Mutational analysis of a nanobody modelled against dihydroanticapsin 7-dehydrogenase

Target, bacterial dihydroanticapsin 7-dehydrogenase: MNSELEGRIAIVTGSGGGIGFGIAERLGRAGAKVVVAEINLTTGKKAVQKLNGAGLKASLVETDVCSPESVNSLVDNVMADYGRIDILINNAGVAKMGPTETFPLDDWYTQSDIMYNGAFLCIRAIGQVMLEQRKGVILNVCSIGGMGAWPLRASYNSTKAAVISLTENIGAEWARRGVRVVGVAPGVTWTAMLKNAVDQGFASLEEYNRRTPMGRVGEVDEIASVVQFLVSDRASYITATVVTVDGGWVAWGNLPF

Starting nanobody (VHH): QVQLVESGGGLVQAGGSLRLSCTASGYNSNFDFMAWYRQAPGKERELVAAIKGGTIKNYADSVKGRFTISRDNTKNTVSLQMDSLKPEDTAVYYCNAIGYGRYSGDAEEFWGQGTQVTVSS

Structure prediction before any mutation:
Amino acid sequence: MNSELEGRIAIVTGSGGGIGFGIAERLGRAGAKVVVAEINLTTGKKAVQKLNGAGLKASLVETDVCSPESVNSLVDNVMADYGRIDILINNAGVAKMGPTETFPLDDWYTQSDIMYNGAFLCIRAIGQVMLEQRKGVILNVCSIGGMGAWPLRASYNSTKAAVISLTENIGAEWARRGVRVVGVAPGVTWTAMLKNAVDQGFASLEEYNRRTPMGRVGEVDEIASVVQFLVSDRASYITATVVTVDGGWVAWGNLPF
Amino acid sequence: QVQLVESGGGLVQAGGSLRLSCTASGYNSNFDFMAWYRQAPGKERELVAAIKGGTIKNYADSVKGRFTISRDNTKNTVSLQMDSLKPEDTAVYYCNAIGYGRYSGDAEEFWGQGTQVTVSS
Repeated sequence: MNSELEGRIAIVTGSGGGIGFGIAERLGRAGAKVVVAEINLTTGKKAVQKLNGAGLKASLVETDVCSPESVNSLVDNVMADYGRIDILINNAGVAKMGPTETFPLDDWYTQSDIMYNGAFLCIRAIGQVMLEQRKGVILNVCSIGGMGAWPLRASYNSTKAAVISLTENIGAEWARRGVRVVGVAPGVTWTAMLKNAVDQGFASLEEYNRRTPMGRVGEVDEIASVVQFLVSDRASYITATVVTVDGGWVAWGNLPF
Repeated sequence: QVQLVESGGGLVQAGGSLRLSCTASGYNSNFDFMAWYRQAPGKERELVAAIKGGTIKNYADSVKGRFTISRDNTKNTVSLQMDSLKPEDTAVYYCNAIGYGRYSGDAEEFWGQGTQVTVSS
């Protein structure tokens, strides 16, 4: 078991599955105590059971990132149990897509509320703790969708672009006060959602592989590995920036060769 | 407790039409994927049609141009309009729904009990 994050208290929102769970697992294996902040208690309990069953230190706090009261309660619970918060991972998110002119308004508001407003509410509440400590790292899970145009994804992509801006602004603002704010922008990653999209014919793994300069989609642990580095003391001079983890996708603007 | 209930199956003559419907209850948000699968006697279950979100559709080659999937998000209902039916379309048709909740990437997959479609020659 790695000791790089030994004794650190880490909150990971939306860590019941997918990239969030991979992050929670990586941070736990590095010695952190991981708080799974989830709204779905069934998936949250399963995630904590898996982490604790692997010998890691994990607990669950029911959290609606869209509710200031729920976020305040999350802070209160973690502070009562541990007396500090060292790492916040903003990963809670949802992806809906469709033509802009008929995009359901509920989906629009839900995506922006969870990913943009929810990230802000967590940063605001937990950042107060970290600023008082004069130490902390906030990492926002962004997306390469926030860095370019993807037709049919105006809602998701514009929201993720806002999170990139939030990362840069708050990272610069808090840099002299001991708090780093960083992000990762995953590319196409082999998640349950991508697998289901491929299985039901909505996505072509072959096409994603061909479009990706590395010739393959990424794995969840390849994102989580970078997150572990970015929240560690090895990244002490990294703040106010978003690291692409995309197999070269964003950099490649021309035809495949 | 999520339940998917199919309706609209039955016996129809070749060349005829049927409309299958599946209504989901007990799920608090829209499903990310909804689909129709079918299983003929002695064969494996196969995808017939799928709808992602409310608008993006995919069809098996054997039903393209004859079947139309549609979704009513206000009632959490997915439908399959089956036109120009052939005897080889005879099967039990199953409703499938996949949702990712609001936050995590963990999938929740649900299946209906199935509805029989029989196409006589």

The site had two main parts. Target residues Ala192 to Phe202 faced the nanobody's three CDR loops and part of its framework, while a pocket including target Ile39, Val65, Ala92 and Ile114 received the tip of CDR3. Numbering is sequential along each chain and follows no antibody scheme. All structures and binding effects described here were computed rather than measured.

The Lys57Thr/Tyr100Phe mutant came out ahead of the starting nanobody in the prediction and became the parent. In CDR3, Tyr100 had rested on target Met193 and hydrogen-bonded to Asn196, whereas phenylalanine, lacking the hydroxyl, packed against both. CDR2 residue 57 only grazed target Phe202 in either form. The ring may have mattered more than its hydroxyl, but neither mutation was tested alone.

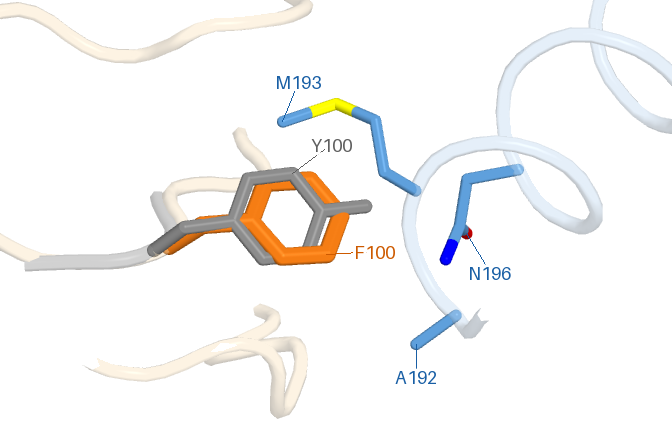
Tyr100Phe beside target Ala192, Met193 and Asn196, with the old side chain gray, the new one orange and target residues blue. Only one of the repeated predictions is pictured each time, with dashes for its possible hydrogen bonds; the text counts only contacts that most of the models share.

Thr57Asp/Tyr103Ile was predicted to impair binding and was dropped. Tyr103 had spanned the pocket, hydrogen-bonding to target Asp64 and the Val65 backbone. Isoleucine still met target Gly14, Glu38 and Ala92 but lost those bonds and the packing with Ile39, Val65 and Ile114, suggesting that a shorter hydrophobic group was insufficient. Residue 57 stayed peripheral, although its new charge may have contributed.

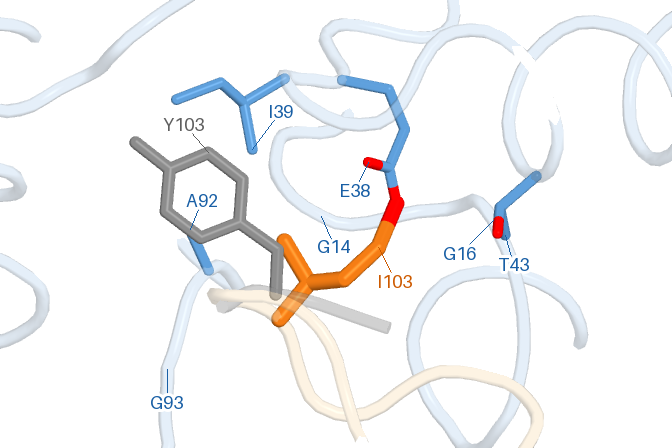
Tyr103Ile with target Gly14, Glu38, Ile39 and Ala92.

Gly105Gln left predicted binding about the same, and the parent was kept. The CDR3 glycine had lain at the edge of target Ala192 and Met193. Glutamine also brushed target Gly93 to Ala95 but made no firm contact, so it appeared merely tolerated.

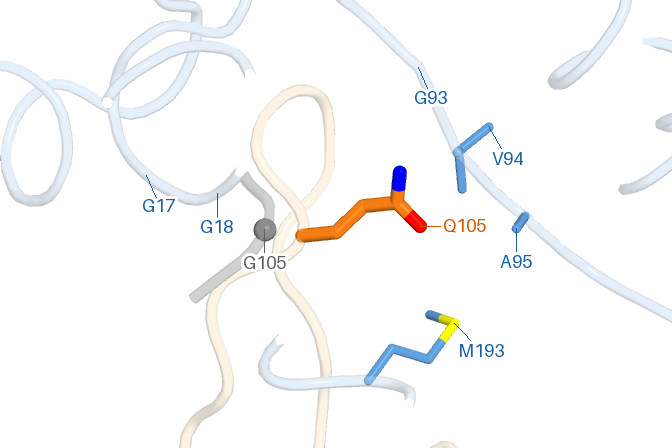
Gly105Gln near target Gly93, Val94, Ala95 and Met193.

The Tyr103Arg/Gly105Asn mutant came out far behind the parent in the prediction. Arginine formed a salt bridge with target Asp64 and lay against Ile39, Cys66 and Ile114, but gave up the tyrosine's contacts with Gly14, Glu38, Val65 and Ala92. Asn105 only skimmed target Asn91, Gly93 and Val94. A charge pair probably could not replace the ring's fit, though the two effects were not separated.

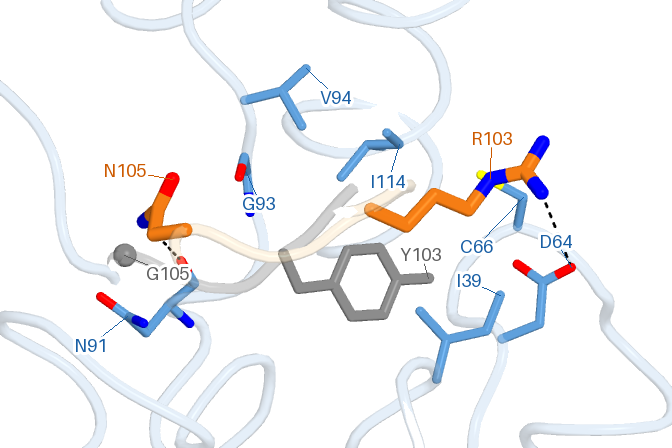
Tyr103Arg/Gly105Asn among target Ile39, Asp64, Cys66, Gly93 and Ile114.

Lys52Ala/Ala107Val was predicted to improve binding, and both mutations were carried forward. In CDR3, valine settled against target Ala192 and Asn196, which alanine had scarcely reached. In CDR2, Ala52 kept the lysine's contact with target Phe202 without a long, charged side chain. Binder Arg102 also gained a backbone hydrogen bond to target Val94. Fuller packing, removal of the charge, or both could account for the gain.

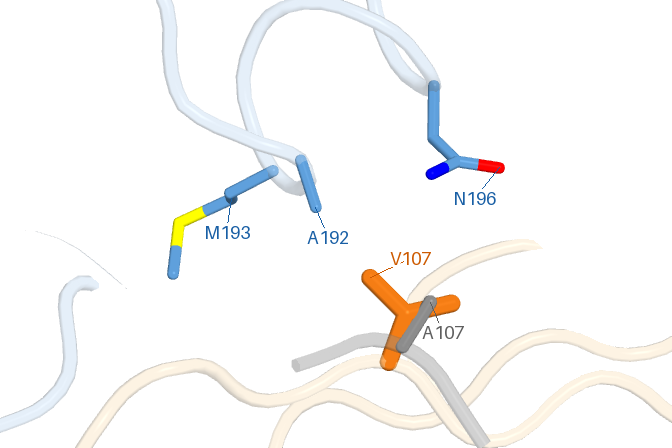
Ala107Val beside target Ala192, Met193 and Asn196.

Asp32Ala/Gly105Asn came out behind this new parent in the prediction. Alanine removed the salt bridge between CDR1 Asp32 and target Lys96. Asn105 met target Met193 more closely than glycine had, but neighbouring CDR3 contacts were lost, including the backbone bond to target Val94. Either the missing charge pair or a disturbed loop may have been responsible.

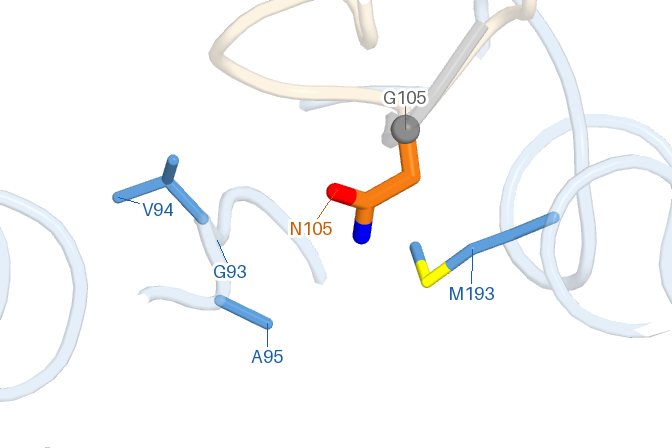
Gly105Asn with target Gly93, Val94, Ala95 and Met193.

For Phe100Met/Val107Leu, the prediction was impaired binding, and the parent stood. Met100 kept target Met193 but exchanged Asn196 for Lys96, while Leu107 added Met193 to the valine's contacts. Binder Phe33 meanwhile lost its packing with target Asn196, Ala197 and Gln200, so the new side chains may have been accommodated at a neighbour's expense.

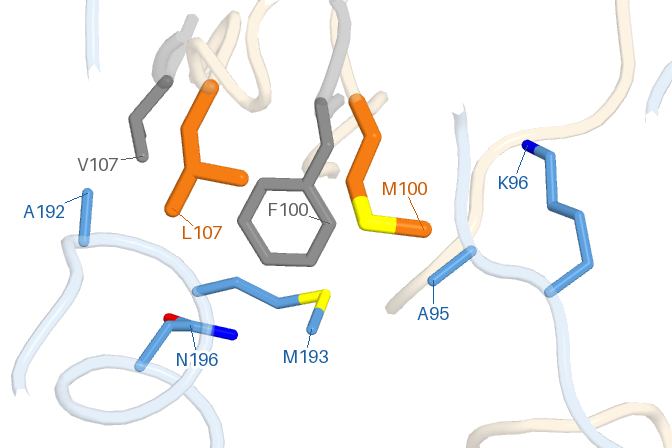
Phe100Met/Val107Leu near target Lys96, Ala192, Met193 and Asn196.

Ala35Pro/Gly105Asn was predicted to impair binding greatly and was discarded. Pro35 pressed on target Gln200, which alanine had only grazed, and the hydrogen bonds from binder Tyr37 and Asn96 to that glutamine disappeared. Asn105 again lay against target Met193, with the Val94 backbone bond again absent. Proline restricts the backbone and lacks an amide hydrogen, so it may have distorted the surface holding Gln200, although its effect was not isolated.

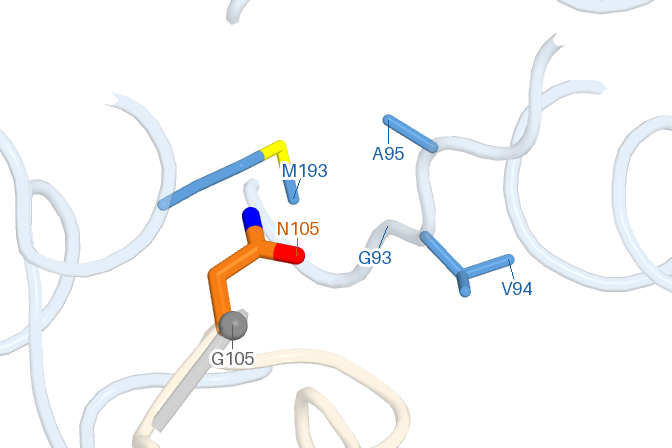
Gly105Asn alongside target Gly93 to Ala95 and Met193.

The single mutant Phe100Ala came out behind the parent in the prediction. Where the ring had covered target Met193 and Asn196, the methyl group hardly reached Met193. Binder Phe33 picked up contact with that methionine, apparently without compensating. The result supported a role for a large packing group at position 100.

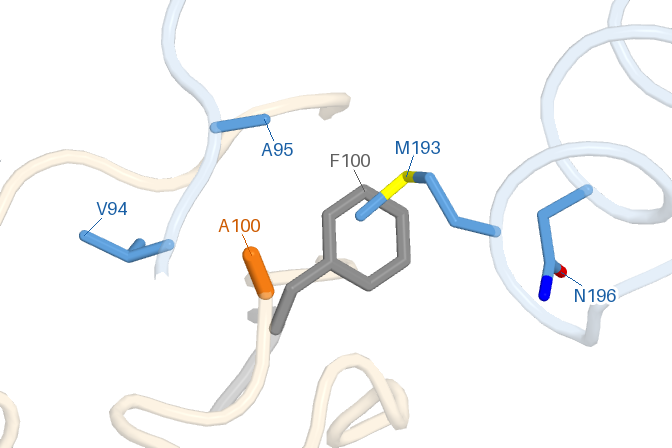
Phe100Ala with target Val94, Ala95, Met193 and Asn196.

The prediction placed Ala52His/Asn96Tyr far behind the parent. His52 retained target Phe202 and added Met97. Tyr96, however, lost the asparagine's hydrogen bond to target Gln200 and made only glancing contacts, while binder Ala50 also lost its packing there. A bulky ring plausibly disrupted the fit around Gln200, though the histidine may have shared in the cost.

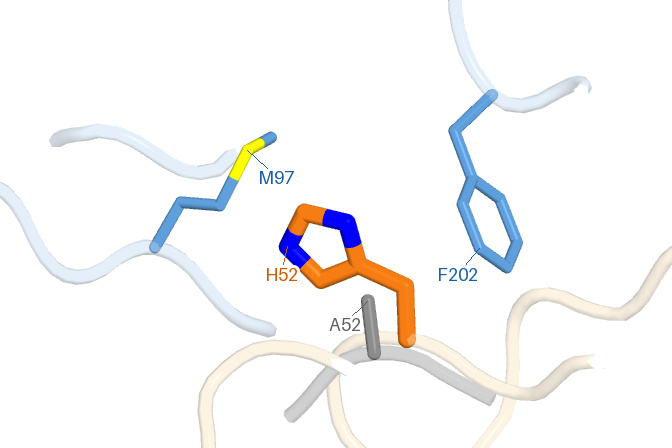
Ala52His beside target Met97 and Phe202.

Ile98Thr alone was predicted to impair binding and was not kept. The CDR3 isoleucine had rested against target Asn196, whereas the smaller, more polar threonine only skimmed Asn196 and Gln200. With no other contacts changed, lost packing was the likely cause, a reminder that a polar target residue can be well served by a nonpolar partner.

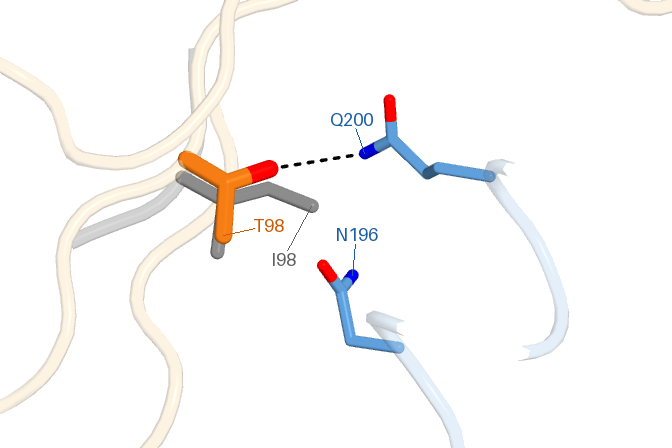
Ile98Thr near target Asn196 and Gln200.

Ile51Trp/Tyr103Thr came out far behind the parent in the prediction. Threonine kept target Gly14 and the backbone bond to Gly93, and it hydrogen-bonded to Glu38. It no longer reached target Ile39, Val65, Ala92 or Ile114, and binder Ser104 lost its packing with target Gly16 and Gly17. An underfilled pocket was a likely cause. Residue 51 remained marginal to target Phe202, but tryptophan could also have strained the nanobody itself.

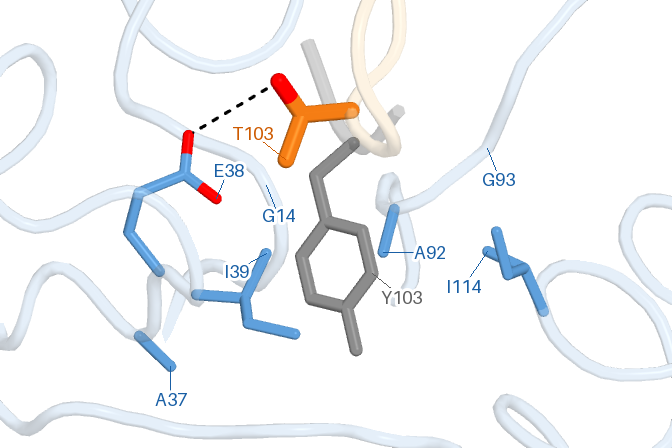
Tyr103Thr among target Gly14, Glu38, Ile39, Ala92, Gly93 and Ile114.

Glu108Phe was predicted to improve binding, and this mutant became the parent. The CDR3 glutamate had made no consistent target contact, and phenylalanine only brushed target Asn40 and Thr43. Removing a negative charge may have helped, but the contacts did not explain the gain.

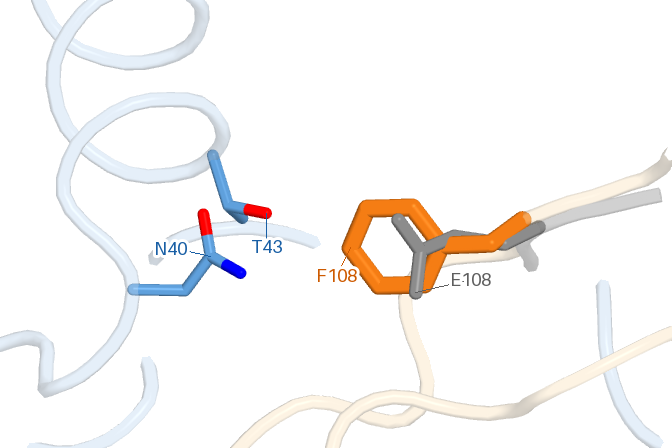
Glu108Phe beside target Asn40 and Thr43.

Phe33His/Phe100Met fell far behind that parent in the prediction. In CDR1, histidine kept target Ala197 and Phe202 and traded packing against Gln200 for a hydrogen bond. Met100 stayed on target Met193, but neither new side chain covered Asn196 as both phenylalanines had. The added polar bond apparently did not offset the combined loss of packing.

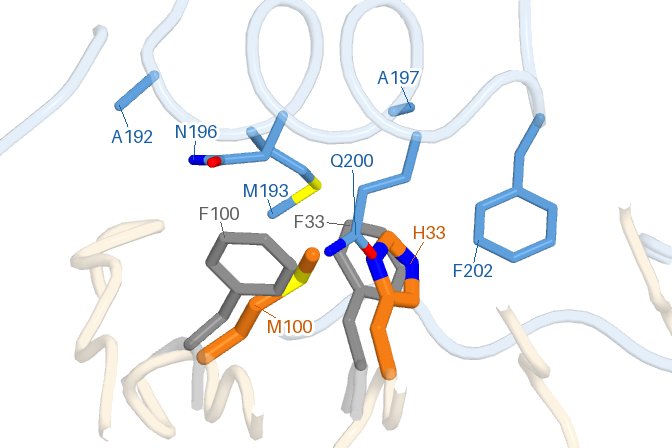
Phe33His/Phe100Met with target Met193, Asn196, Ala197, Gln200 and Phe202.

Arg102Phe/Tyr103Arg was predicted to impair binding severely. Phe102 kept target Ile114 and added Thr110, but the backbone bonds from Arg102 to target Gly93 and Val94 were lost. Arg103 again paired with target Asp64 while forfeiting much of the tyrosine's packing and its bond to Val65. Binder Ser104 also lost target Gly14, Gly16 and Gly17, suggesting that the two mutations together unseated the CDR3 tip.

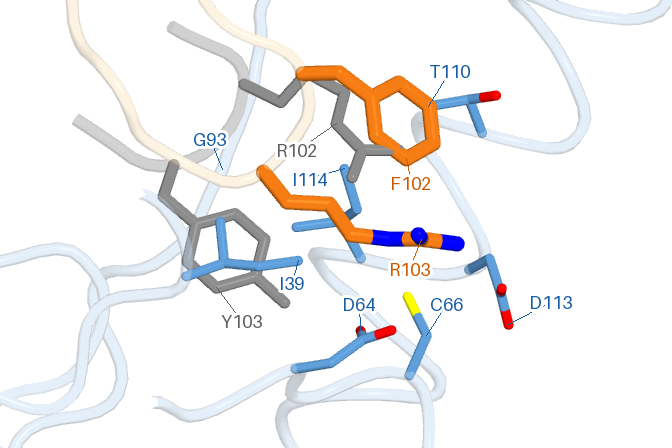
Arg102Phe/Tyr103Arg among target Ile39, Asp64, Cys66, Gly93, Thr110 and Ile114.

The best design overall carried Lys52Ala/Lys57Thr/Tyr100Phe/Ala107Val/Glu108Phe. It came out far ahead of the starting nanobody in the prediction, and its interface was modelled with confidence.

Final nanobody: QVQLVESGGGLVQAGGSLRLSCTASGYNSNFDFMAWYRQAPGKERELVAAIAGGTITNYADSVKGRFTISRDNTKNTVSLQMDSLKPEDTAVYYCNAIGFGRYSGDVFEFWGQGTQVTVSS

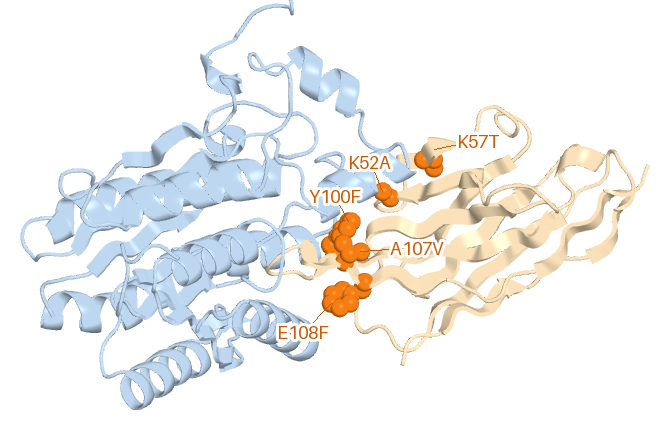
The final complex, with the target pale blue, the nanobody pale orange and side chains that differ from the start as orange spheres.

Taken together, the predictions favored tyrosine at binder position 103, where it combined broad pocket packing with a hydrogen bond to the target Val65 backbone. It was flanked by backbone bonds from Arg102 to target Gly93 and Val94, and by Ser104 bonded to target Glu38. Along target Met193 to Phe202, they favored substantial nonpolar side chains, namely Phe33, Ile98 and Phe100, the latter two supported by single mutations. The preferred designs also kept Tyr37 and Asn96 hydrogen-bonded to target Gln200, and Asp32 paired with target Lys96. Phenylalanine was favored over glutamate at 108, while the small Ala52 and compact Val107 were supported only as a pair.

The predictions disfavored shrinking residues 98 or 100. In double mutants, they also disfavored short or positively charged residues at 103, methionine at 100, histidine at 33, asparagine at 105, and proline at 35 or tyrosine at 96 beside target Gln200.